Changing a nanobody against a YbjN domain-containing protein

The target is a YbjN domain-containing protein from Bacteroidales, possibly a single domain of it.

Target sequence: MIFKGINQSTLRDLLDEAGIATKKDDDGDLMTVLSADDDFPYDMIAWFMVEDNWLTIITRSFDFKVKDPYTVANEYNRTHRAVSCIAEDDAVFFKLGFLLDEEVSTQYVIENCLRFGVGCSWHSFADIWKAQNS

Starting nanobody, numbered sequentially along the chain: QVQLQESGGGLVQPGGSLRLSCAASGRISKGQKMSWFRQAPGKEREFVAVAGKDEESTFYADSVQGRFTVSRDDAKNTVYLQMNSLKPEDTAVYYCAIIRKDYGSLTIDYWGQGTQVTVSS

All structures and binding outcomes here come from computation, and none has been measured.

What does F59Y + K101V do to the starting nanobody? Computed binding stays about level, so the start remains the template, the design on which the next changes are made. In CDR2, Y59 keeps the old ring's packing against target K23, M31, T32 and V33 and adds a backbone hydrogen bond to the last of these. In CDR3, V101 still touches target W47 and M49 but gives up salt bridges to D25, D27 and D29. Gain and loss may offset each other.

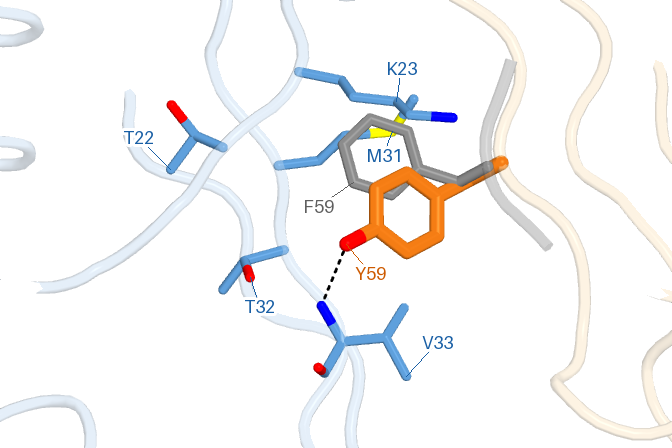
F59Y beside target K23, M31, T32 and V33, with the old side chain gray, the new one orange and the target blue. Here and below, any dashes link polar atoms that lie close in one sampled model; only those that persist from model to model count as bonds in the text.

How does K33H + S57A + T58P fare? It underperforms the template in silico. In CDR1, H33 trades salt bridges with target D25 and D27 for hydrogen bonds and leaves target W47. In CDR2, A57 and P58 lose hydrogen bonds to target D26 and K23, respectively. Neither has a polar side chain, and proline lacks a backbone NH, so weaker polar anchoring may be responsible.

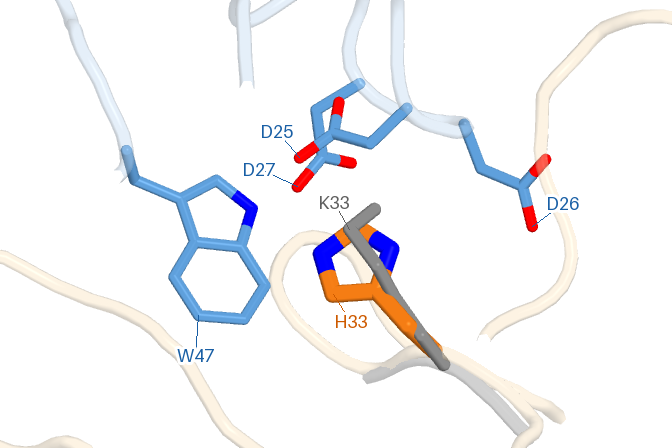
K33H with target D25, D26, D27 and W47.

What happens with G31N + E56D + Y103P? Computed binding goes down. Binder position 31 loses its backbone hydrogen bond to target D27, and position 103 loses one to target K95. Position 56 hardly reaches the target with either acid, making the two lost bonds the likelier cause.

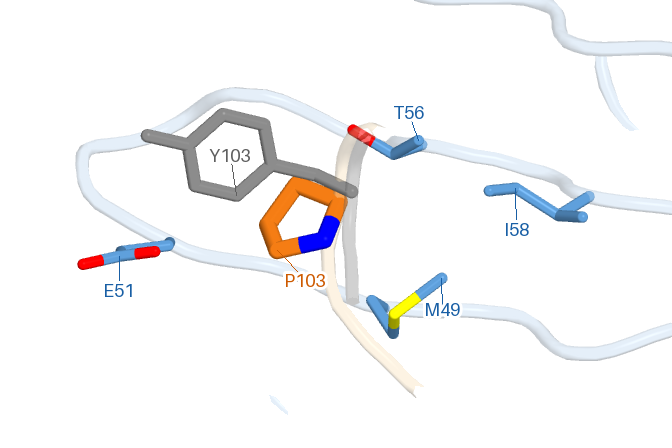
Y103P near target M49, E51, T56 and I58.

And G52T + I108F? This variant also underperforms in silico, and the nanobody shifts on the target. T52 in CDR2 gains contact with target D25, but F108 in CDR3 fails to keep isoleucine's packing against target F62. Framework F47 also loses its backbone hydrogen bond to target D63. Either larger side chain could have prompted the move.

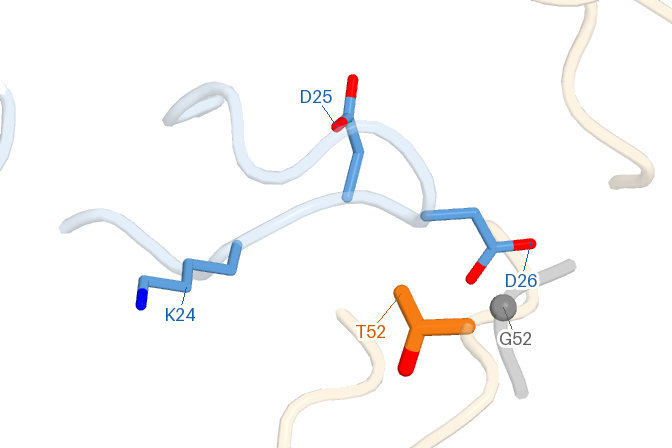
G52T beside target K24, D25 and D26.

What comes of G52F + S57N, both in CDR2? Computed binding goes up, and this variant becomes the template. Where glycine made almost no contact, F52 lies against target K24, D25, M31 and W47. N57 moves from target D25 and D26 to K24, while framework R45 gains a salt bridge to target D63. Covering the greasy methionine and tryptophan plausibly helps, but neither change is tested alone.

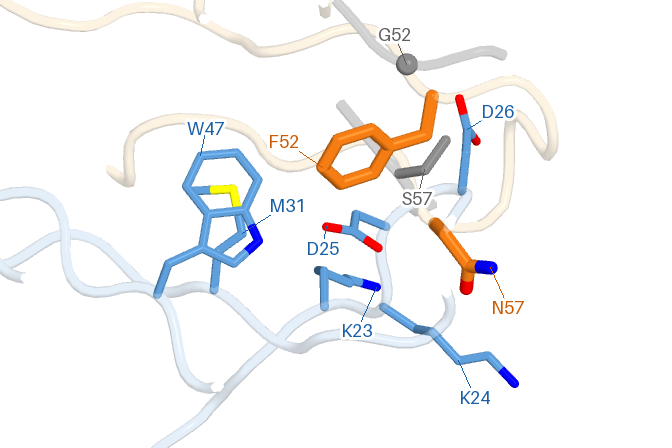
G52F + S57N among target K23, K24, D25, D26, M31 and W47.

How does F52R + S105F compare? Computed binding goes down sharply. R52 hydrogen-bonds to the backbone of target K24 but abandons M31 and W47, and the binder's R45 loses its salt bridge. F105 in CDR3 makes as little contact as serine did. A charged side chain may suit this partly hydrophobic spot poorly.

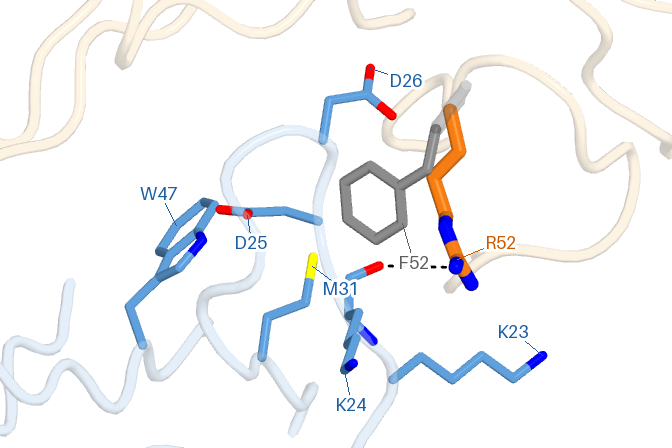
F52R near target K24, D25, M31 and W47.

What about F59Y + I99F + L106D? It underperforms badly in silico, with no reliable binding pose. In the template's CDR3, I99 touches target W47, and L106 nestles among target I45, W47, I58, R60 and F62. Burying an aspartate there should be costly. F59Y appeared in a neutral variant earlier, so suspicion falls mainly on the CDR3 changes.

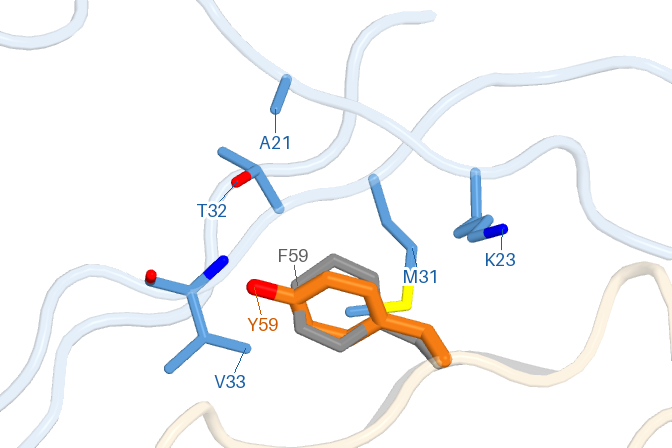
F59Y, laid onto the template's pose, beside target K23, M31, T32 and V33.

Where does K33V + F52G + D102S lead? It outperforms the template in silico and replaces it. The binder's V33 still touches target D25, without lysine's salt bridge to D27, while G52 gives up the ring's packing and S102 stays peripheral. Backbone hydrogen bonds return from binder G31 to target D27 and from binder F47 to target D63. Smaller side chains may let the nanobody settle better, and F52 is evidently dispensable in this setting.

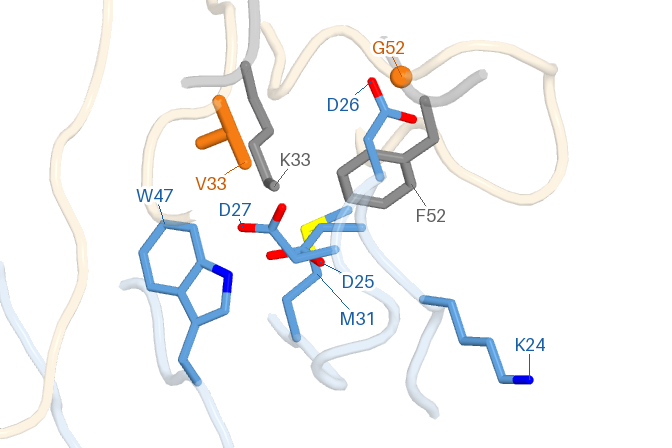
F52G + K33V with target K24, D25, D26, D27, M31 and W47.

What follows from G52P + K53L + L106V? Computed binding goes down steeply. P52 gains packing against target K24, D25 and M31, L53 keeps the backbone bond to target D26, and V106 retains leucine's partners except target T59. These contacts do not explain so large a drop. Proline might strain CDR2, or the shorter valine might fill its site loosely.

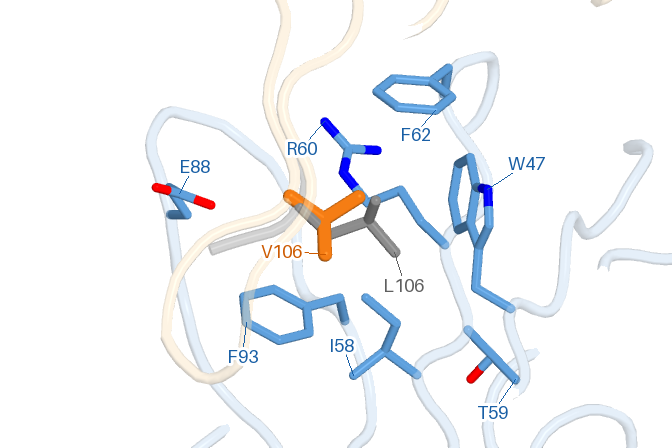
L106V among target W47, I58, T59, R60, F62, E88 and F93.

How does F59D + S105L + L106I turn out? It falls far below the template in silico, and no dependable pose emerges. Aspartate replaces a ring that covers target M31 and V33, while L105 cannot make serine's hydrogen bond to target E88. I106 stays hydrophobic but branches closer to the backbone. Any of these could contribute.

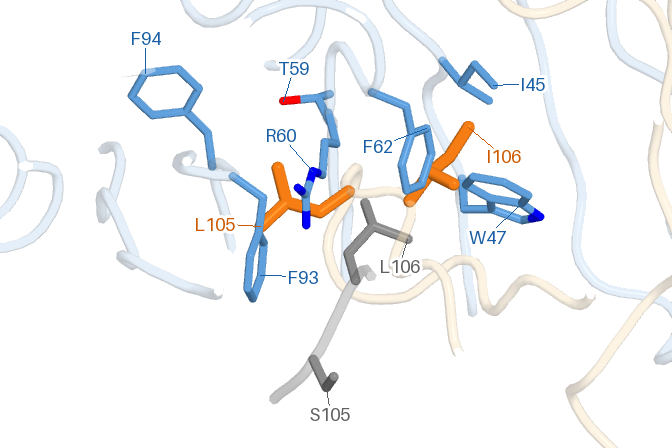
L106I + S105L, laid onto the template's pose, near target I45, W47, R60, F62 and F93.

What is the effect of V50L + L106E + T107Q? Computed binding goes down a long way, and the pose moves. L50 in CDR2 keeps target M31 but exchanges W47 for I45. E106 and Q107 hold no lasting contact, forfeiting leucine's packing and backbone bonds and threonine's hydrogen bond to target D89. A charge at this largely hydrophobic site probably drives that stretch of CDR3 away.

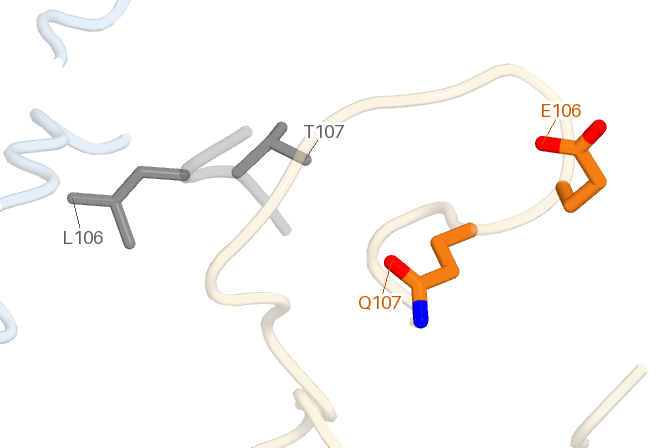
L106E + T107Q, with the old binder laid onto the new pose and no target residue close enough to draw.

And V50W + N57Q? It underperforms by a wide margin in silico. W50 reaches target I45 and F62 but loses W47, while Q57 preserves the hydrogen bond to the backbone of target K24. Binder K53 and E55 lose their backbone bonds to target D26 and K23, respectively. The bulky tryptophan may be displacing its neighbors.

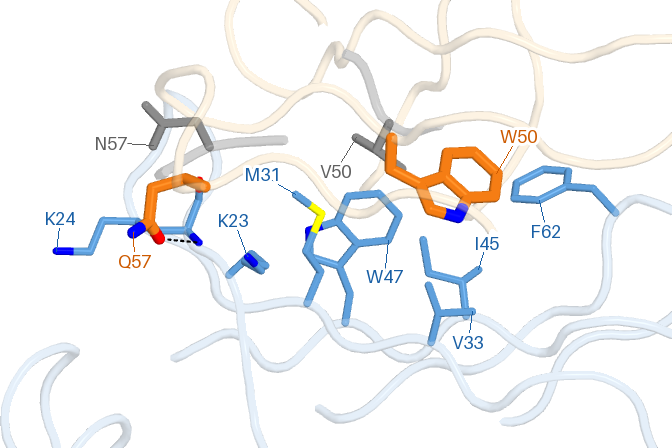
V50W + N57Q among target K23, K24, M31, I45, W47 and F62.

What does E55P + Y103I + I108L do? Computed binding is essentially unchanged despite a shifted pose, and the template is kept. P55 loses the backbone bond to target K23, and L108 leaves target F62. I103 swaps a backbone bond to target K95 for packing against M49, T56 and I58, hydrophobic contact that may make up for the losses.

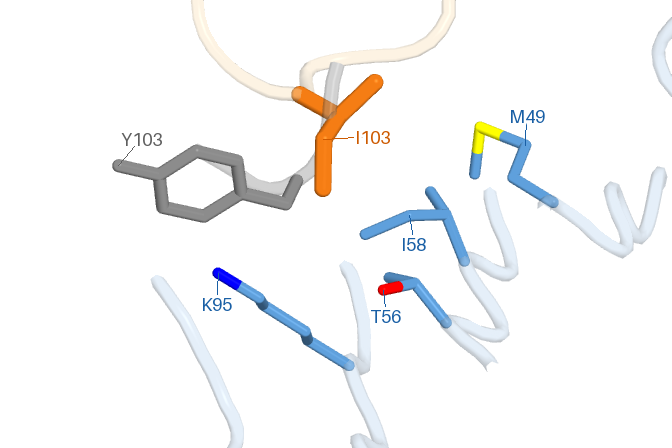
Y103I near target M49, T56, I58 and K95.

How does Y103F + L106Y perform? Computed binding goes down heavily, with no trustworthy pose. F103 merely drops a hydroxyl at a position that bonds through its backbone. Y106 is the likelier problem, bringing a large, rigid ring to where leucine fits among target W47, I58, F62 and F93.

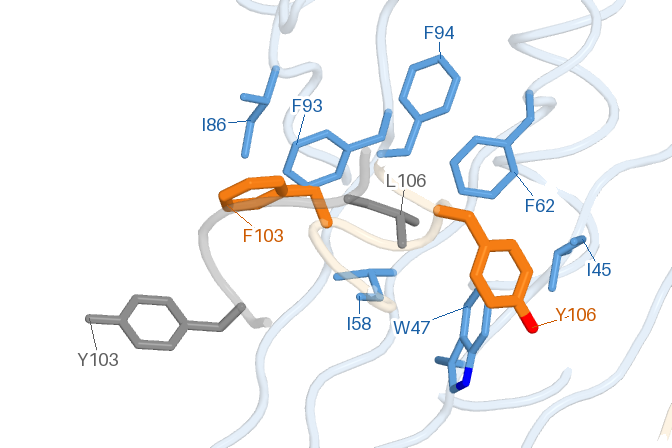
L106Y + Y103F, laid onto the template's pose, near target I45, W47, I58, F62 and F93.

What happens with G52R + K53R + K101Y? The variant underperforms severely in silico and cannot be placed with confidence. Y101 cannot form lysine's salt bridges to target D25, D27 and D29, and two long arginines enter CDR2 near target D26. Since an earlier variant lost those bridges without a net cost, added bulk may matter more than the missing charge.

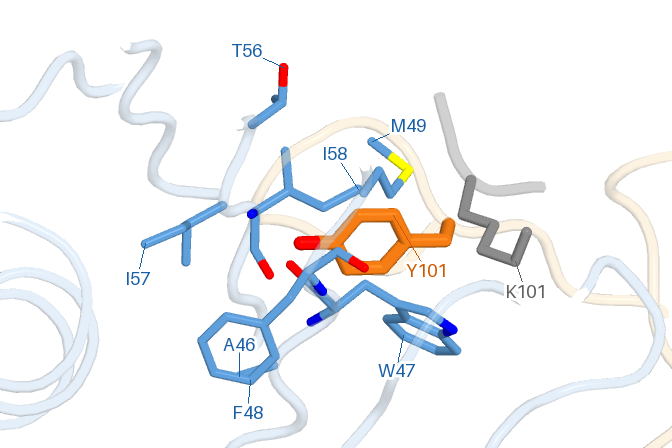
K101Y, laid onto the template's pose, near target W47, M49, T56 and I58.

What about K53R + E56Y? Computed binding goes down dramatically, again without a credible pose. In the template, K53 bonds to target D26 through its backbone, and E56 only grazes target K23 and K24. Those contacts offer no clear explanation, though both variants carrying R53 fare very poorly.

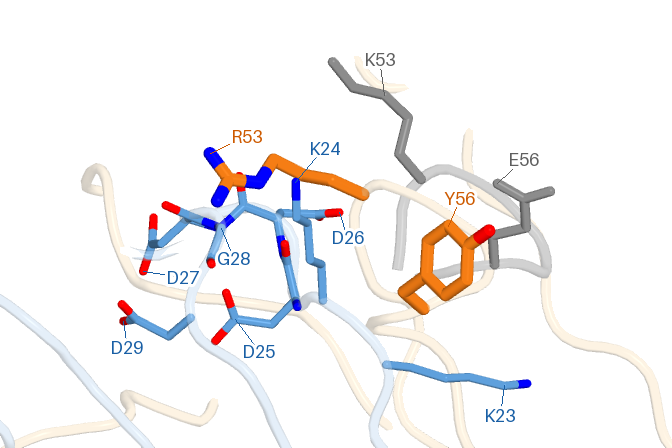
K53R + E56Y, laid onto the template's pose, beside target K23, K24, D25, D26 and D27.

The best design overall is the template made by K33V + F52G + D102S. It differs from the start by K33V + S57N + D102S, has a confidently predicted interface and far outperforms the start in silico.

Final sequence: QVQLQESGGGLVQPGGSLRLSCAASGRISKGQVMSWFRQAPGKEREFVAVAGKDEENTFYADSVQGRFTVSRDDAKNTVYLQMNSLKPEDTAVYYCAIIRKSYGSLTIDYWGQGTQVTVSS

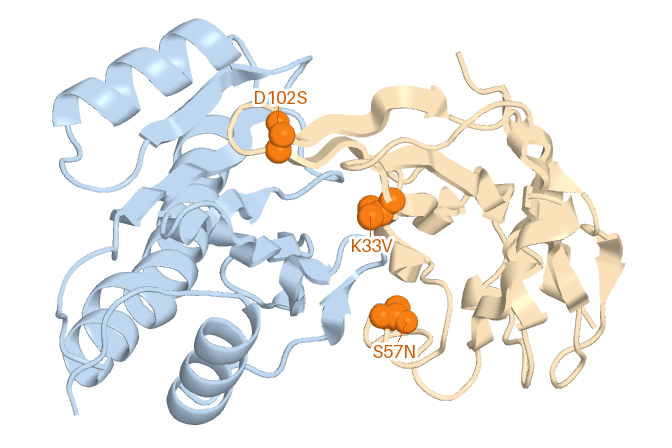
The final complex, with the target pale blue, the binder pale orange and side chains that differ from the start as orange spheres.

What does this target want from a binder? The predictions favor hydrophobic side chains of the right size across its strands. Binder L106 appears central, packing among target W47, I58, F62 and F93 and bonding through its backbone to R60 and E88. Every variant replacing it computes far worse, though each carries other changes. Around it, the models favor a compact V50 against target M31 and W47, an aromatic ring at binder position 59 over target M31 and V33, and binder F37, I99 and I108 against target F62.

At the polar edges, the best model has binder K101 facing target D25, D27 and D29, although those salt bridges seem negotiable. Binder N57 bonds to target K24, and the small hydroxyl residues S105 and T107 bond to target E88 and D89. Backbone bonds from binder G31, F47 and K53 add support. The predictions lean against acids at binder positions 59 and 106, larger residues at 50, and arginine at 52 or 53. They also show that extra contacts need not improve computed binding, since the best design has only valine at 33 and glycine at 52.